# Changing a minibinder against a phage tail assembly chaperone

The starting design is an 81-residue, three-helix minibinder that lays its first two helices against the target, a phage tail assembly chaperone protein (E, or 41 or 14) from Cohaesibacter. All structures and binding effects here are computed, not measured in a laboratory.

Target sequence: MQINELTGEVSVTLGGKDFTLQATLPRVAALMAELQISGLKQLHFMAAVHDPRLTYAGIKCLAGPDSKGAADGLLFGATSEEADAAIVAALAAGMPEAKSQPGKPGGEATASPSDA

Starting design: SSELARLTAILLVKILPYFETPDELKEFANKLQDYVDILKKSEKGSDFGMSKKQRKDLIKNIELIIKLIDKRRERMIAEAN

Predicted structure:
């Protein structure tokens, strides 16, 4: 598994097929819609506990167009460990470097989760 | 530790600043503890896709994150008072 820290792209081979995952805003939104969840905290909890629903939807939704169709071929016999690691890596790389907030929300301009 | 356990810990550390209240952190820690309890019970049976070593490393890392959540929660309570 290769992680491009500059782009947030994660290259992984699953079941002999190559995938490039990236947690872009449209892909994360589609992933949350497919999982019927409403928040990033819930998504990241599912990733942290390696929820099998996320293993499936994560590969499918986070894969670029060149590899997205190959996700269906992983439905049977796909290893959860390598897929889960790739999804976790992609979500972590897609998060901006969050500066520690001291718990004082009223004085700070919005810390955008999508990075400029 | 294993790659999955390491990456999971990184993810969890990165999400902690997004919690705004001590109650949110407590609920999150409780959910993580429930998962740790499940992982510990699964050590008696095979888990397809995760080795016993990876499971142990993951448990260790999640338990460390729960301690970090508890410290962050206590700091938030102290700052609110």

From binder helix 1, L4, L7 and L11 cover a largely nonpolar target surface that includes A85, V88 and A92. From helix 2, F28, K31 and L32 gather around target F45. Each round changes the working design, meaning the best binder so far.

## Round 1: I10K and R75K

What do lysines do in place of binder I10, which grazes target A92, and R75, which has no lasting target contact?

Predicted binding is about the same, and neither change is kept. K10 forms a salt bridge with target E5, perhaps too exposed to water to add much.

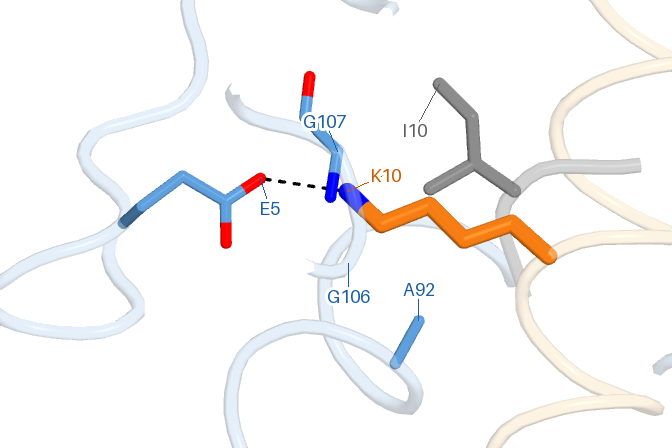
I10K with target E5, A92, G106 and G107, showing the old side chain in gray, the new one in orange and target residues in blue. The close-ups each come from a single predicted structure, whose polar contacts are dashed; the discussion ignores those that don't recur across predictions.

## Round 2: K31Q and E79A

Binder K31 rests against target F45, while E79 lies outside the interface. Does removing their charges matter?

Expected affinity hardly moves, so the working design stays. Q31 still meets target F45, suggesting that this contact needs no positive charge.

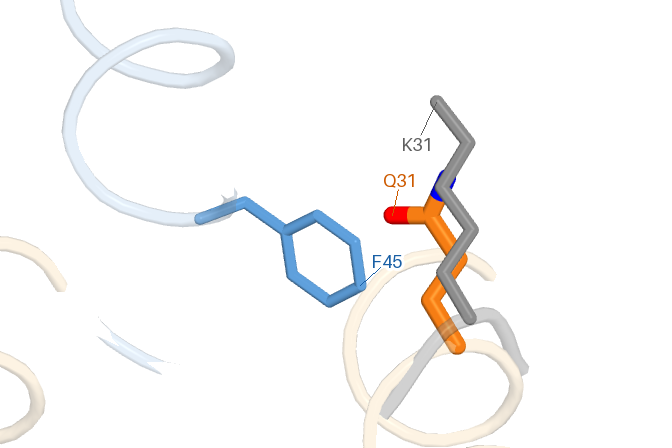
K31Q beside target F45.

## Round 3: L4K and E24P

Binder L4 touches target H50, D84 and A85, and binder E24 forms a salt bridge with target K41. How do lysine and proline compare?

Predicted binding is weaker, and the pair is dropped. K4 makes salt bridges with target E81 and D84, but P24 loses the bridge to K41, and binder Q54 stops packing against target E81. The new charge pairs may not repay these losses.

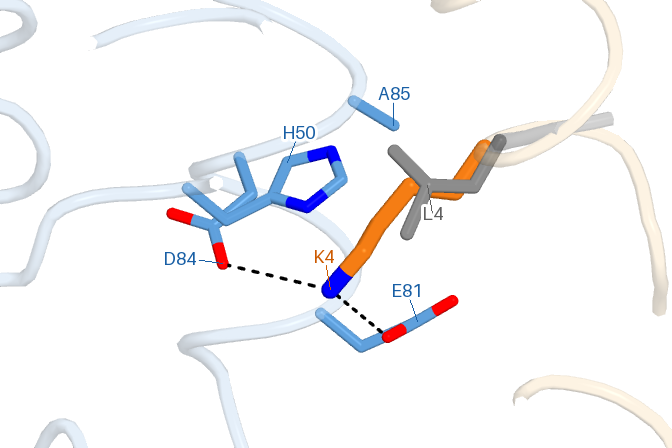
L4K with target H50, E81, D84 and A85.

## Round 4: L32F and Y35W

Binder L32 meets target F45, while Y35 lies against target V49 and hydrogen-bonds to its backbone and to H50. What happens when both grow larger?

Affinity is expected to stay similar, and neither is retained. F32 reaches target F45, A48 and V49, while W35 keeps the V49 packing without the hydrogen bonds. Gains and losses here and elsewhere may cancel.

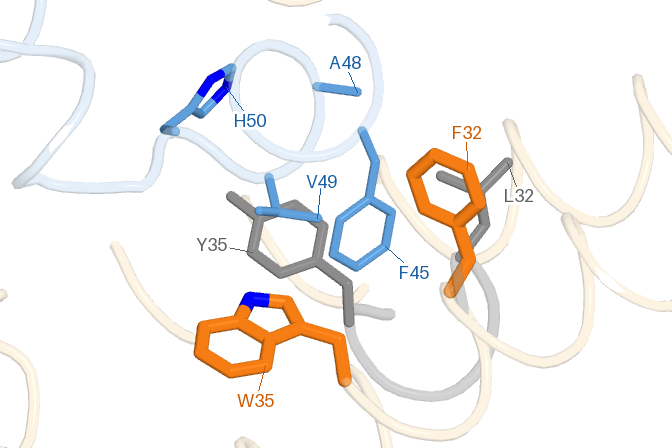
Y35W and L32F with target F45, A48, V49 and H50.

## Round 5: I15Y and F28S

What follows from enlarging binder I15, which touches target K41 and H44, while shrinking F28, which covers target F45?

The variant is expected to be a much weaker binder and is discarded. It cannot be placed reliably on the target. Tyrosine may crowd its site, or serine may leave target F45 uncovered.

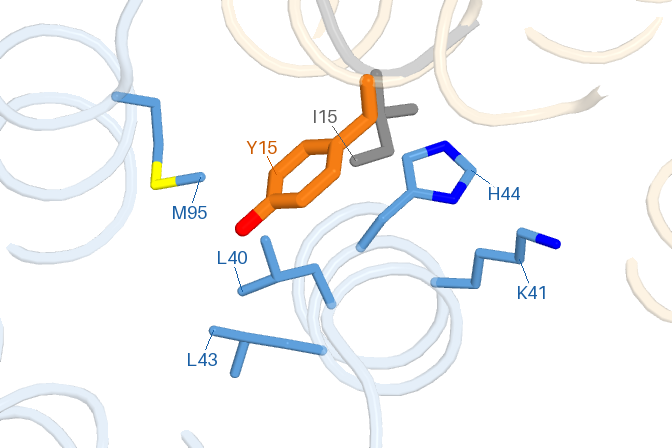
I15Y with target L40, K41, L43, H44 and M95.

## Round 6: L12P and E79M

Binder L12 sits against target A48, and E79 has no steady target partner. How does the design respond to proline and methionine?

Predicted binding is far weaker, with no dependable bound arrangement, so the working design stands. Proline lacks the backbone NH that helical hydrogen bonding needs and plausibly disrupts helix 1.

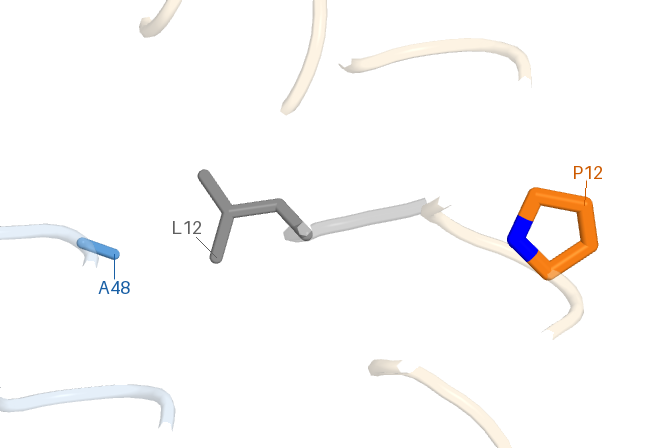
L12P overlaid on the earlier design's pose, beside target A48.

## Round 7: F28V and L32V

Binder F28 and L32 both press on target F45. What if both become valine?

This is expected to reduce affinity sharply and is set aside. The binder's placement becomes uncertain. Valine is nonpolar but short and less suited to helices, so both reach and helix stability may suffer.

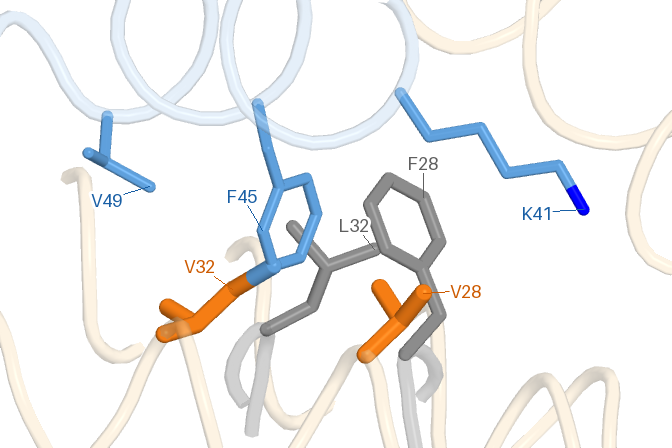
F28V and L32V with target K41, F45 and V49.

## Round 8: L4I and T8D

Binder L4 contacts target H50, D84 and A85, while T8 touches target A48 and hydrogen-bonds to H50. How do isoleucine and aspartate fare?

Predicted binding falls steeply, no clear pose emerges, and both changes are dropped. Burying aspartate's charge could be costly, though isoleucine's different branching may also contribute.

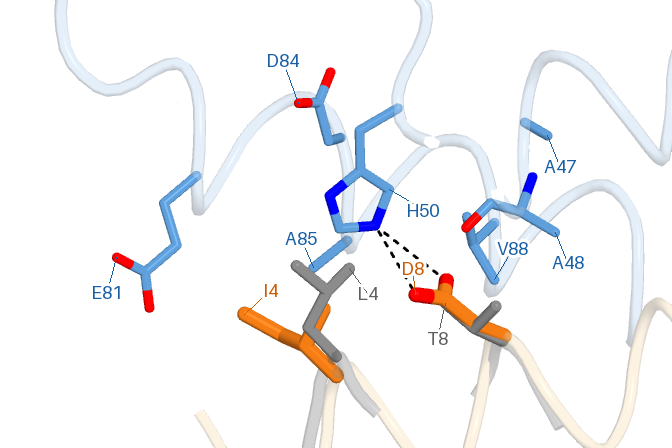
L4I and T8D with target A47, A48, H50, E81, D84, A85 and V88.

## Round 9: L7A and E79M

What comes of trimming binder L7, which lies on target A85 and A89, while the noncontacting E79 becomes methionine?

Predicted binding is essentially unchanged, and the pair is not adopted. A7 touches target V88 and A89, so a small side chain seems sufficient. E79M is tolerated here, which points to L12P as the problem in round 6.

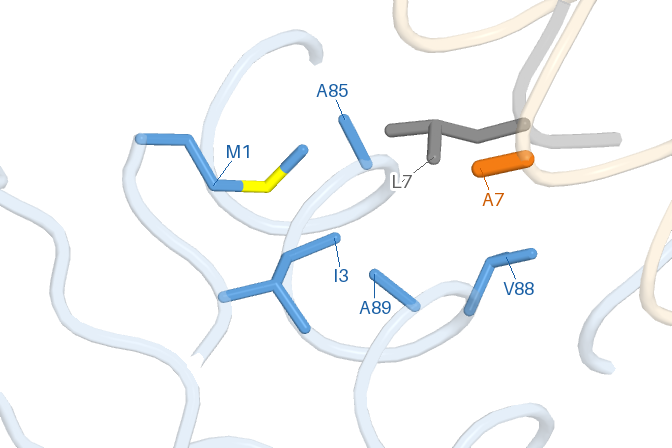
L7A with target M1, I3, A85, V88 and A89.

## Round 10: L4R and R75K

Binder L4 sits among target H50, D84 and A85, and R75 is off the interface. What do arginine and lysine bring?

The pair is expected to reduce affinity and is left behind. R4 forms a salt bridge with target D84 and touches H50 and E81, but leaves A85. Since R75K is tolerated in round 1, losing leucine's nonpolar fit is the likelier cause.

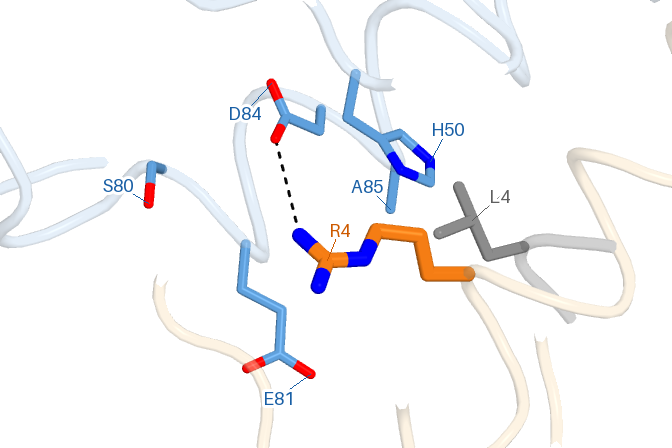
L4R with target H50, S80, E81, D84 and A85.

## Round 11: K14Y and Y35Q

Binder K14 touches target A92 and M95 and hydrogen-bonds to the A92 backbone. Binder Y35 engages target V49 and H50. What if the first gains a ring and the second loses one?

A far weaker binder is expected, so neither change stays. Without a trustworthy pose the cause is unclear, but losing lysine's hydrogen bond or the ring against target V49 could matter.

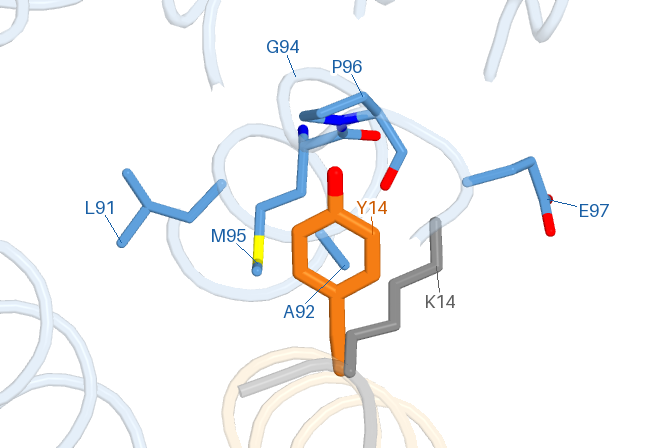
K14Y overlaid on the earlier design's pose, with target L91, A92, G94, M95, P96 and E97.

## Round 12: F28V and L32T

How do valine and threonine serve where binder F28 and L32 meet target F45?

Predicted binding is much weaker, the placement is unresolved, and the variant is discarded. As in round 7, two short, branched side chains probably cover target F45 poorly.

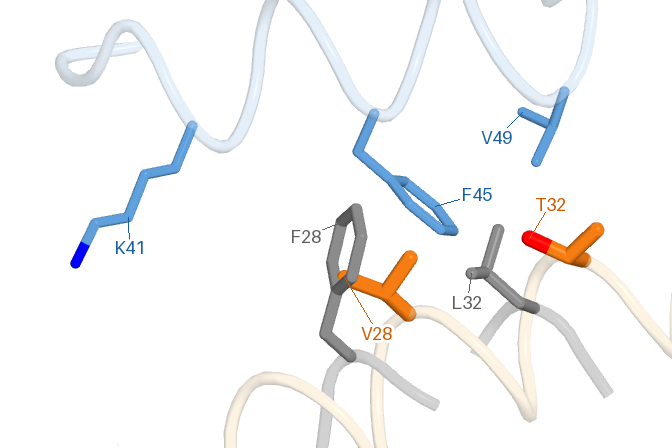
L32T and F28V with target K41, F45 and V49.

## Round 13: F19Y and F28G

Binder F19, in a loop, leans on target K41, and F28 on target F45. What results from adding a hydroxyl to the first and removing the second's side chain?

The changes are expected to reduce affinity greatly and are not kept. No reliable complex emerges. Glycine removes packing and can loosen a helix, making it the likelier cause, although F19Y is not tested separately.

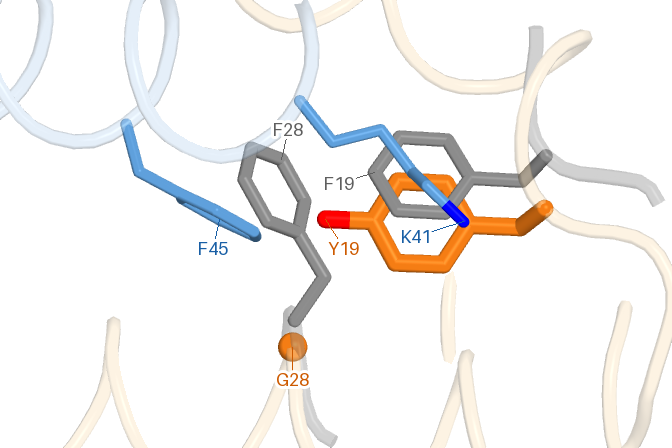
F19Y and F28G with target K41 and F45.

## Round 14: E3L and Y35H

Binder E3 only brushes target M1, while Y35 touches target V49 and hydrogen-bonds to its backbone and to H50. How do leucine and histidine compare?

Predicted binding is stronger, and both changes enter the working design. L3 settles against target M1, and H35 keeps the V49 packing without tyrosine's hydrogen bonds. Either the added nonpolar contact or the more compact ring could be responsible.

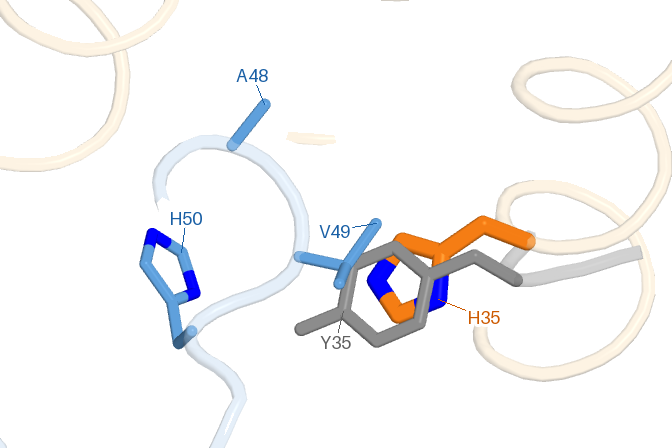
Y35H with target A48, V49 and H50.

## Round 15: T8A and D70N

Binder T8 meets target A48 and hydrogen-bonds to H50, whereas D70 makes no regular target contact. What do alanine and asparagine do?

The variant is expected to be a much weaker binder, with no well-defined pose, and is dropped. Together with round 8, this suggests that threonine's shape and uncharged hydroxyl suit the site, though neither round isolates it.

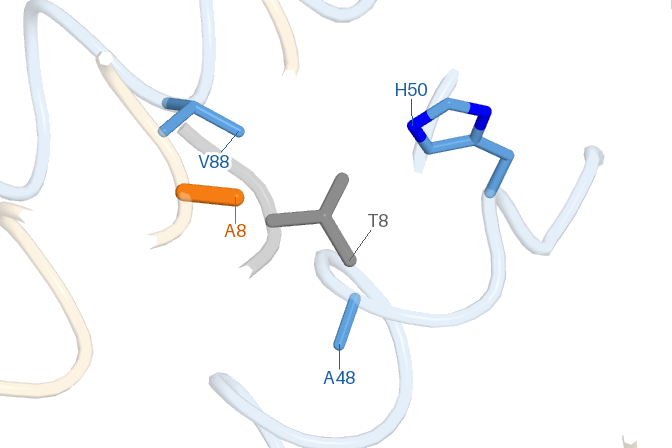
T8A with target A48, H50 and V88.

## Round 16: F28Y and I38K

What happens when binder F28, against target F45, gains a hydroxyl and the noncontacting I38 becomes lysine?

The pair is expected to enhance affinity and joins the working design. Y28 keeps the packing and hydrogen-bonds to target H44 and the backbones of K41 and F45. The pose shifts: binder T8 loses its bond to target H50 and bonds through its backbone to H44, while binder L7 reaches target V88. Tyrosine's new bonds are a plausible explanation, although I38K may contribute.

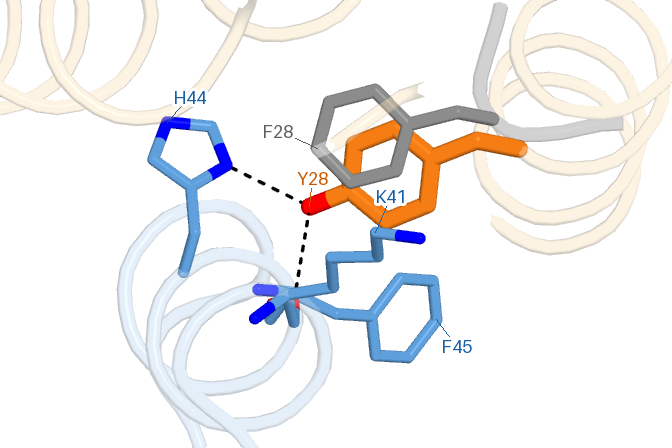
F28Y with target K41, H44 and F45.

## Round 17: L4R and P17N

Binder L4 now touches target H50, D84, A85 and V88, and P17 has no steady target contact. How do arginine and asparagine fare in this pose?

Predicted binding is weaker, so the working design holds. R4 hydrogen-bonds to target H50 and forms a salt bridge with D84, but loses V88. The pose moves again, separating binder T8 from target H44. The polar gains seem not to offset the lost packing.

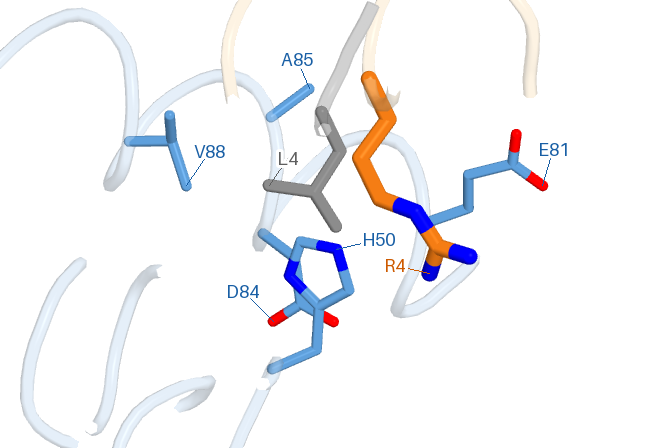
L4R with target H50, E81, D84, A85 and V88.

## Round 18: L4D and K31R

What about aspartate for binder L4, amid target H50, D84, A85 and V88, with arginine for K31, beside target F45?

These changes are expected to reduce affinity and are not adopted. D4 makes only a hydrogen bond to target H50, while R31 still meets F45. Lost packing and repulsion from target E81 and D84 are likely reasons.

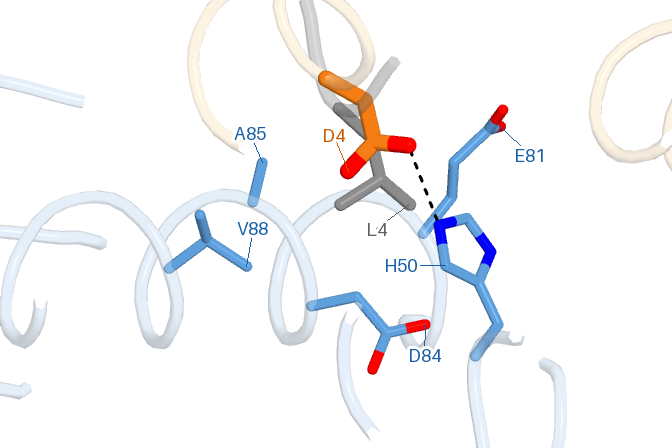
L4D with target H50, E81, D84, A85 and V88.

## The final design

The best design comes from round 16 and carries E3L, F28Y, Y35H and I38K. Its predicted binding is far stronger than the starting design's, and its interface is modelled with confidence.

Final sequence: SSLLARLTAILLVKILPYFETPDELKEYANKLQDHVDKLKKSEKGSDFGMSKKQRKDLIKNIELIIKLIDKRRERMIAEAN

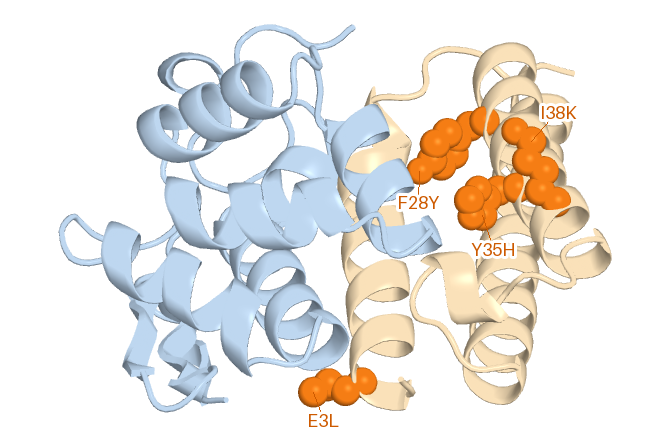
The final complex, with the target pale blue, the binder pale orange and side chains that differ from the start as orange spheres.

## What this target wants from a binder

Along binder helix 1, the predictions favor nonpolar packing against the target surface from A85 to A92, supplied by L4, L7 and L11, with alanine tolerated at 7. Leucine is preferred at 4: every variant with a charge there has weaker predicted binding, even when salt bridges form. Threonine appears to suit position 8. Binder L12 and I15 cover target H44, while K14 and E24 pair with target E97 and K41, respectively.

Along helix 2, the predictions favor an aromatic ring at 28 against target F45, especially tyrosine with its added hydrogen bonds. Position 32 accepts leucine or phenylalanine, and position 35 appears to prefer a ring against target V49, with histidine in the best design.

The predictions argue against proline within helix 1, charge at 4, aspartate or alanine at 8, and small side chains at 28 and 32. Because the changes come in pairs, each of these single-position preferences remains an inference.